Scientist: The target is the cell division protein ZapA: MVTEIATVRVQILGREFPVACPAGQERELEAAAQFVDNRMREIQEKTGNSALERLAVMAALNIAHEHLSDEAKGSDDELKRLADQISATLERLSESETG

The starting minibinder is: MSEEERERLRRRAEFLAMVFAITASILAEEDGVPGPAITFFKFMAPNPAEATEFFLKFLRDFL

Predicted complex (target, then binder):
Amino acid sequence: MVTEIATVRVQILGREFPVACPAGQERELEAAAQFVDNRMREIQEKTGNSALERLAVMAALNIAHEHLSDEAKGSDDELKRLADQISATLERLSESETG
Amino acid sequence: MSEEERERLRRRAEFLAMVFAITASILAEEDGVPGPAITFFKFMAPNPAEATEFFLKFLRDFL
């Protein structure tokens, strides 16, 4: 099956970014972007971190950690290991910010 | 695995792929590289764990 690719322009911290997505999923992508934007703003408030790249990575990792934690209710050791890896990555990012 | 569980996992994986694609586009624009994020959708994690593993590998190579 050939999936056509569309470009959706999403707003993150008041800036516009082009994101490729499968045609027909533009609304879902826009909703995901709003979720990411909200999370980035929350992280910025909590940490004082204003670097856009770092906020984006931290938001994505936090969101993934939440989803993996929901899946780990089945007590899967692999899911727990991934969640721990995410936490370690987030810790490294926070340490780099404080110099 | 029930069909309901498979559908739920697929929806979560799709959502995470979108989050990761958005993140990759932000990183590419800040580095001046055109948005290369399309591969997250095409590499389709069948579940949230695989989507996350791909993203973590991406971050190591990118950062």
């Amino acid at each position: 099956m050939v999936t056509e690719i569309a470009t959706v322009r999403v707003q993150i911290l008041g800036r516009e970014f082009p994101v490729a997505c499968p045609a027909g999923q533009e609304r879902e992508l826009e909703a995901a972007a709003q979720f990411v934007d909200n999370r980035m703003r929350e992280i910025q408030e909590k940490t004082g971190n204003s670097a856009l790249e770092r906020l984006a990575v931290m938001a994505a990792l936090n969101i993934a950690h939440e989803h993996l934690s929901d899946e780990a209710k089945g007590s899967d050791d692999e899911l727990k290991r991934l969640a721990d890896q995410i936490s370690a990555t987030l810790e490294r990012l926070s340490e780099s910010e404080t110099g | 695995m029930s069909e309901e569980e498979r559908e739920r996992l697929r929806r979560r994986a799709e959502f995470l792929a979108m989050v990761f694609a958005i993140t990759a586009s932000i990183l590419a624009e800040e580095d001046g590289v055109p948005g290369p994020a399309i591969t997250f959708f095409k590499f389709m994690a069948p579940n949230p764990a695989e989507a996350t593993e791909f993203f973590l590998k991406f971050l190591r190579d990118f950062l």

Every structure and outcome here is predicted, not measured.

In the first round, where does the binder with Thr23→Leu + Pro48→Met land relative to the start?

Colleague: Below it, by prediction. Binder Thr23 sits against target Ala56, Val57 and Ala60, and leucine trades Val57 for Val36. Binder Met48 reaches target His67, while binder Arg12 loses its contacts there. Either edit could be responsible.

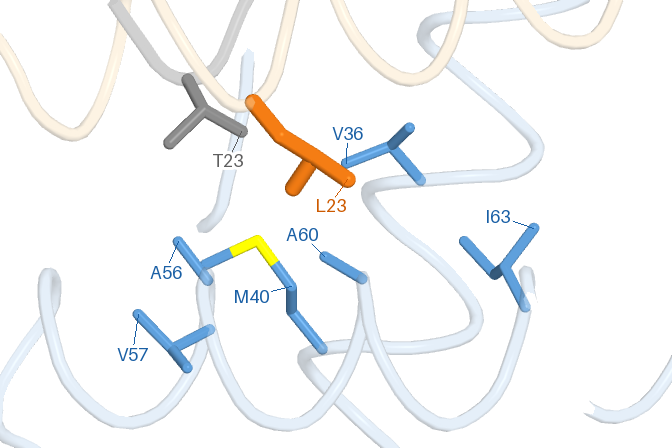
Thr23→Leu, with the old side chain gray, the new one orange, and target residues including Val36, Ala56, Val57 and Ala60 blue. Dashes in these pictures mark polar contacts in a single prediction; the text counts only contacts that most of the models share.

Scientist: Is Met18→Trp + Val19→Phe a gain, a loss or neutral for binding?

Colleague: A large predicted loss. Binder Met18 lies against target Gln25, Glu28, Leu29 and Ala32, and binder Val19 against target Val36, Ala60 and Ile63. The variant cannot be placed reliably, so crowding by the rings is only a guess.

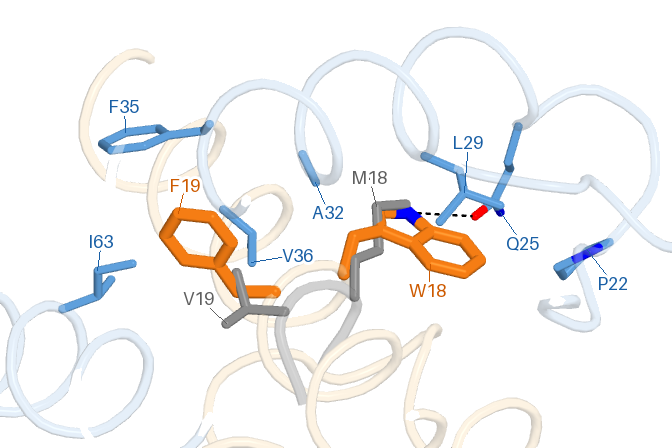
Met18→Trp + Val19→Phe near target Leu29, Ala32, Val36 and Ile63.

Scientist: With Asp31→Arg + Ala37→Pro, should we expect improvement?

Colleague: Yes, improvement is expected, and this becomes the running best. Binder Asp31 puts a negative charge beside target Glu53, whereas arginine forms a salt bridge with it. In the binder's loop, Pro37 grazes target Ala20, where alanine has no stable contact. Relieving repulsion is a plausible cause, but the edits aren't separated.

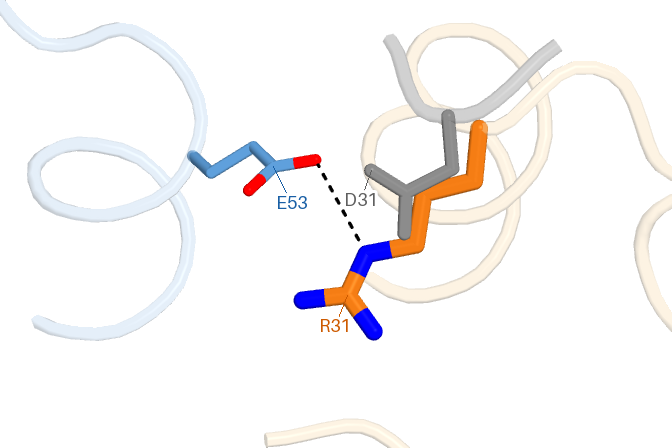
Asp31→Arg beside target Glu53.

Scientist: In what direction, if any, would Thr39→Ser move binding?

Colleague: Predicted binding stays put, so we keep threonine. This binder loop residue only brushes target Pro22, and serine makes no lasting contact, so there seems little to lose.

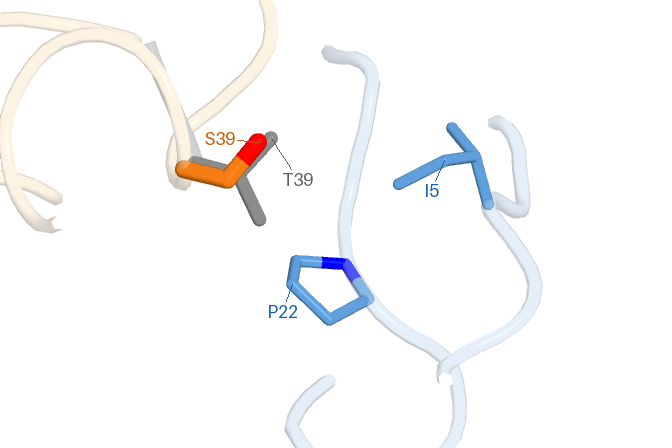
Thr39→Ser near target Ile5 and Pro22.

Scientist: I need a binder at least as good as the running best. Does Met18→Trp + Phe20→Leu clear that bar?

Colleague: Yes, it is predicted to match it, though it isn't carried forward. Tryptophan leaves target Glu28 and Ala32 for Cys21 and Pro22. Binder Phe20 rests on target Ala60 and Ala64, while leucine hardly reaches Ala60. Since tryptophan is tolerated here, suspicion for the earlier large loss falls on Val19→Phe.

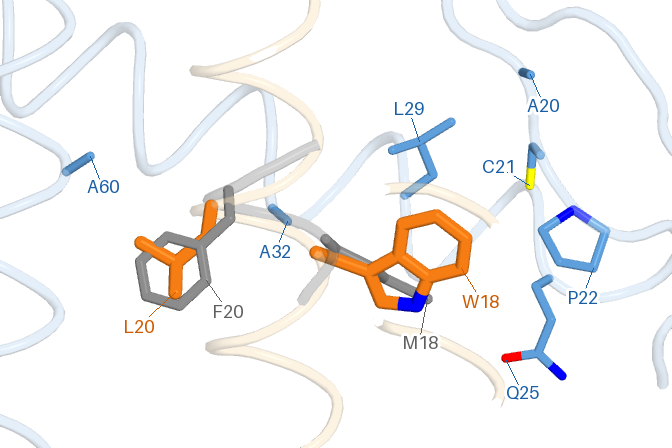
Met18→Trp + Phe20→Leu near target Cys21, Pro22, Leu29 and Ala60.

Scientist: How does Glu30→Ile compare with the running best?

Colleague: It probably matches it, and glutamate stays. Isoleucine gives up the salt bridge to target Arg15 but still lies against Leu52 and Glu53, suggesting that the bridge is dispensable.

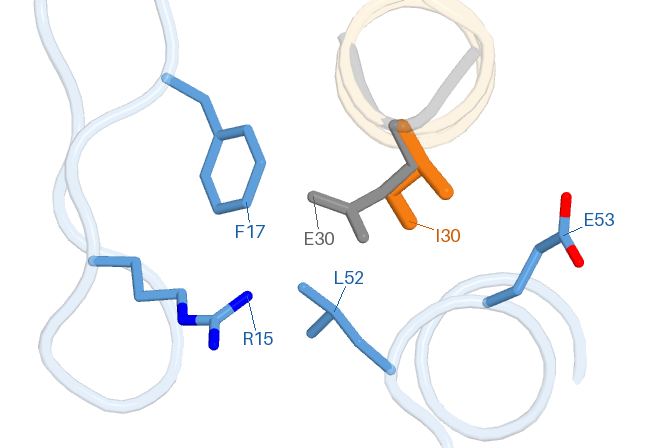
Glu30→Ile among target Arg15, Phe17, Leu52 and Glu53.

Scientist: Where does Leu56→Gln land relative to the running best?

Colleague: Above it in the predictions, so it is carried forward. On the binder's second helix, leucine rests against target Gln85, while glutamine only skims Leu82, Gln85 and Ile86. That doesn't explain the gain. Changes elsewhere may contribute: binder Glu14 and Ser25 gain hydrogen bonds to target Gln25 and the Pro18 backbone, respectively.

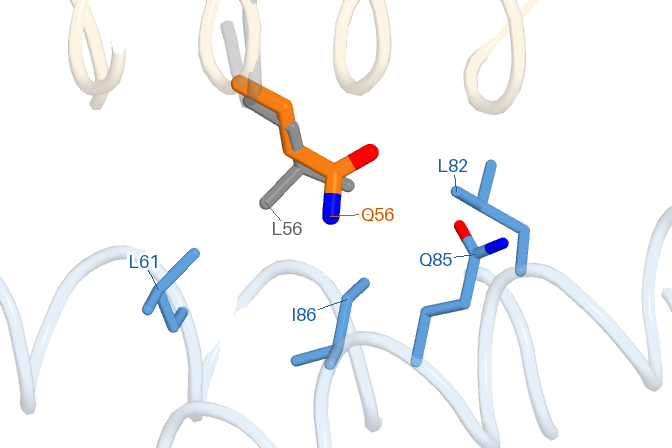
Leu56→Gln near target Leu82, Gln85 and Ile86.

Scientist: Would you label Phe15→Ala + Glu30→Leu a gain, a loss or neutral?

Colleague: A predicted loss. Binder Phe15 spans target Ala32, Phe35 and His67, while alanine scarcely reaches His67. Binder Leu30 loses the bridge to target Arg15 and adds contact with Phe17. Because isoleucine is tolerated at position 30, the missing ring is the likelier cause, though it isn't isolated.

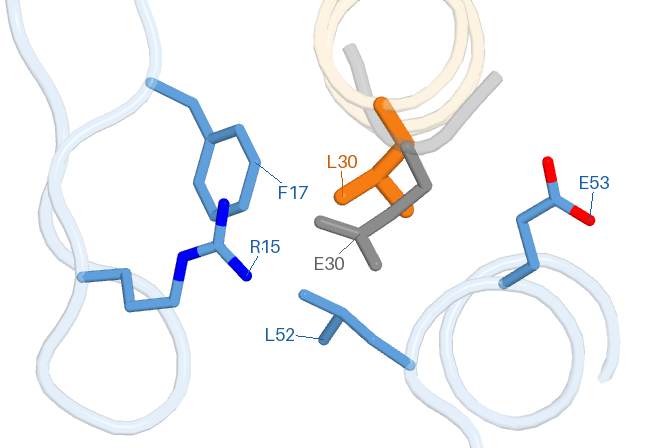
Glu30→Leu among target Arg15, Phe17, Leu52 and Glu53.

Scientist: If we introduce Thr52→Ser, should the binder improve?

Colleague: No, expect a steep decline. Threonine on the binder's second helix meets target Leu68 and Leu82, while serine just grazes Ile86. Both have a hydroxyl, so threonine's methyl group probably supplies useful hydrophobic packing.

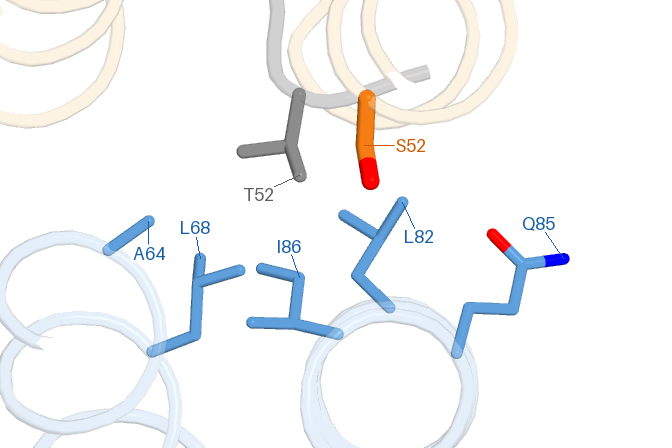
Thr52→Ser near target Leu68, Leu82 and Ile86.

Scientist: Which way, if any, would Leu16→Met move binding?

Colleague: Downward, as modelled. Leucine on the binder's first helix fits against target Ile63, Ala64 and His67, and methionine loses Ile63. Both are hydrophobic, so leucine's branched shape may be what suits this patch.

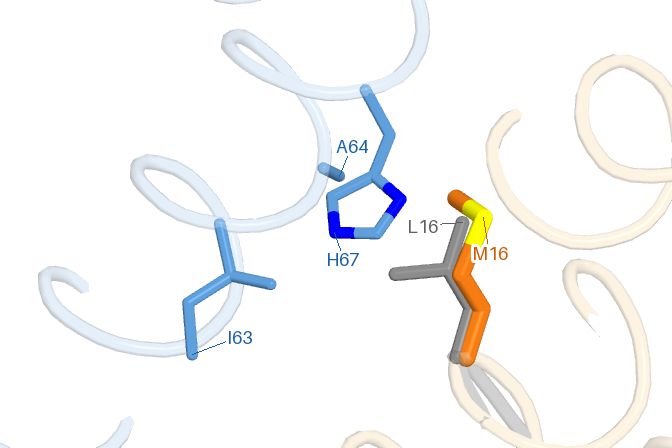
Leu16→Met against target Ile63, Ala64 and His67.

Scientist: Is Met18→Ser at least as good as the running best?

Colleague: No, it is predicted to fall short. Methionine covers target Glu28, Leu29 and Ala32, whereas serine makes only faint contact with the latter two. A short polar side chain probably leaves this surface poorly covered, while tryptophan can still reach target Leu29.

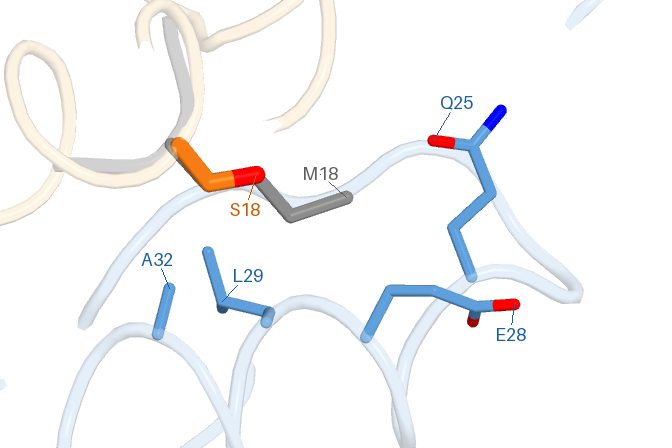
Met18→Ser near target Gln25, Glu28, Leu29 and Ala32.

Scientist: How do you rate Ser25→Leu + Ile26→Phe against the running best?

Colleague: It probably underperforms by a wide margin. Binder Ser25 hydrogen-bonds to the backbone of target Pro18. Leucine's side chain cannot, and touches target Val19 instead. Binder Phe26 keeps isoleucine's contacts with target Ile12, Phe17, Met40, Leu52 and Ala56, and adds Arg15. The lost bond, the added bulk or both could be to blame.

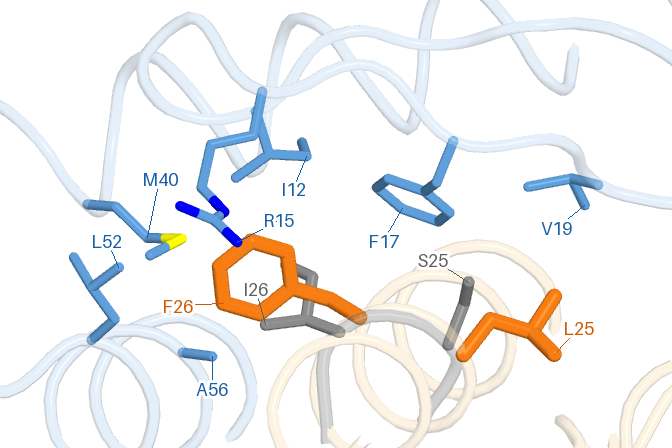
Ser25→Leu + Ile26→Phe among target Ile12, Arg15, Phe17, Val19 and Met40.

Scientist: Where does Phe40→Val land in this round?

Colleague: Above the running best by prediction, so it takes over. In the binder's loop, phenylalanine touches target Cys21, Pro22 and Gln25. Valine keeps only Cys21 and the backbone hydrogen bond to target Ala20. Fewer contacts don't explain a gain, but valine favors an extended backbone, which may suit pairing with the target's strand.

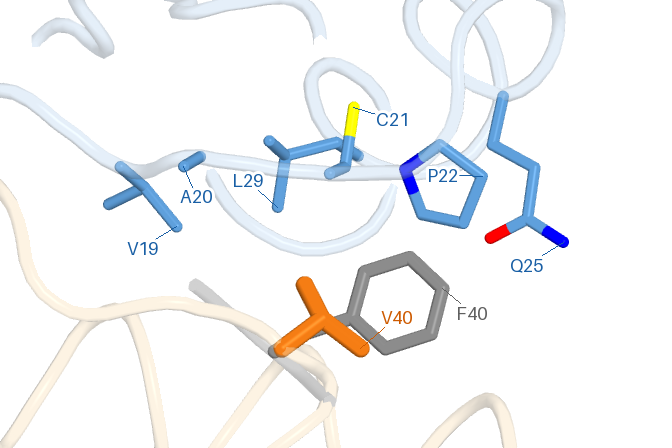
Phe40→Val beside target Ala20, Cys21, Pro22 and Gln25.

Scientist: And Thr23→Tyr: gain, loss or neutral?

Colleague: A large predicted loss. Threonine nestles against target Ala56, Val57 and Ala60. Tyrosine loses Val57 and extends to target Val36 and Ala59. The helices probably lie too close for a big side chain, which also fits the earlier round with leucine here.

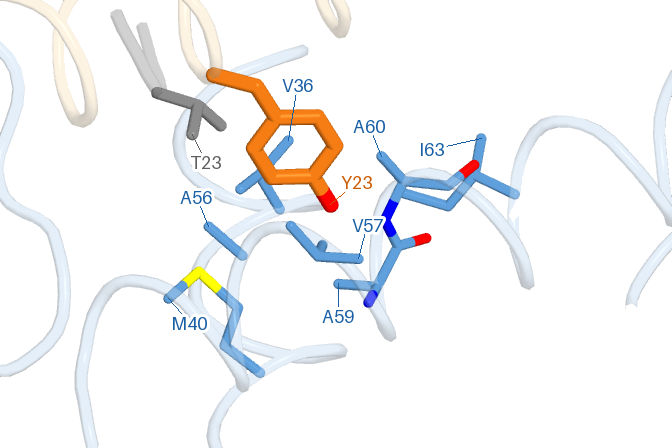
Thr23→Tyr among target Val36, Ala56, Val57, Ala59 and Ala60.

Scientist: Should we expect Val19→Leu to improve the binder?

Colleague: No, expect a sharp decline. Leucine keeps target Val36 and Ile63 but exchanges Ala60 for Ala32, and binder Leu16 loses target Ile63. Even one extra carbon seems to upset the fit, consistent with the earlier phenylalanine variant.

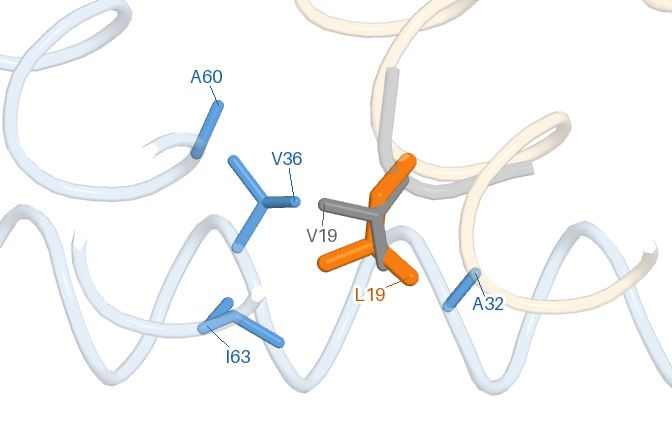
Val19→Leu among target Ala32, Val36, Ala60 and Ile63.

Scientist: Would Glu14→His move binding in either direction?

Colleague: No, predicted binding holds level, and glutamate stays. Both side chains hydrogen-bond from the binder's first helix to target Gln25, so the negative charge appears unnecessary.

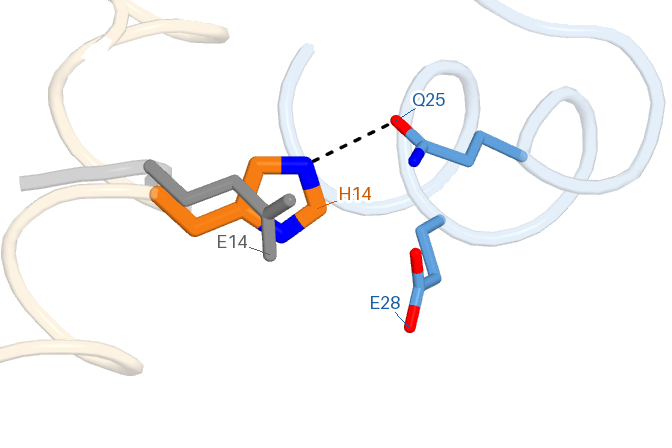
Glu14→His near target Gln25 and Glu28.

Scientist: Which design is best overall?

Colleague: The one carrying Asp31→Arg + Ala37→Pro + Phe40→Val + Leu56→Gln, predicted to be far better than the start: MSEEERERLRRRAEFLAMVFAITASILAEERGVPGPPITVFKFMAPNPAEATEFFQKFLRDFL

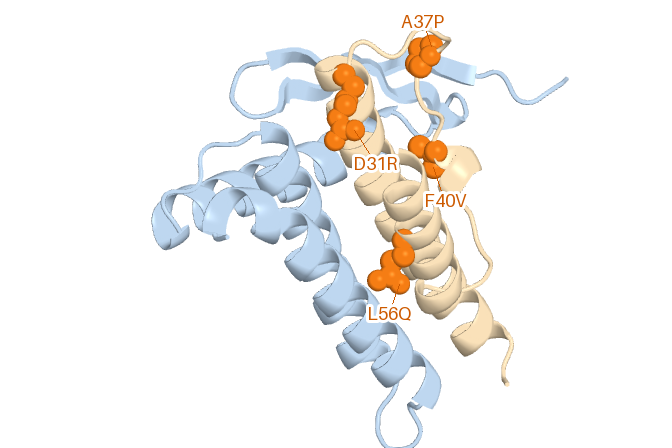
The final complex, with the target pale blue, the binder pale orange and side chains that differ from the start as orange spheres.

Scientist: So what does this target want from a binder?

Colleague: The predictions favor a closely fitted, mostly hydrophobic face on the binder's first helix: probably an aromatic ring at 15, leucine at 16, a sizeable nonpolar residue at 18, and compact valine and threonine at 19 and 23. Binder Ile22, never varied, and Ile26 make broad contacts, with Ser25 bonding to the target's backbone.

They also favor binder Arg31 opposite target Glu53, together with Pro37 in the binder's loop, and valine at 40 along the target's strand. The binder's second helix does best with threonine at 52 and glutamine at 56, while positions 14, 30 and 39 allow some freedom. The predictions argue against enlarging binder residues 19 or 23, enlarging 25 and 26 together, or trimming 18 or 52 to serine.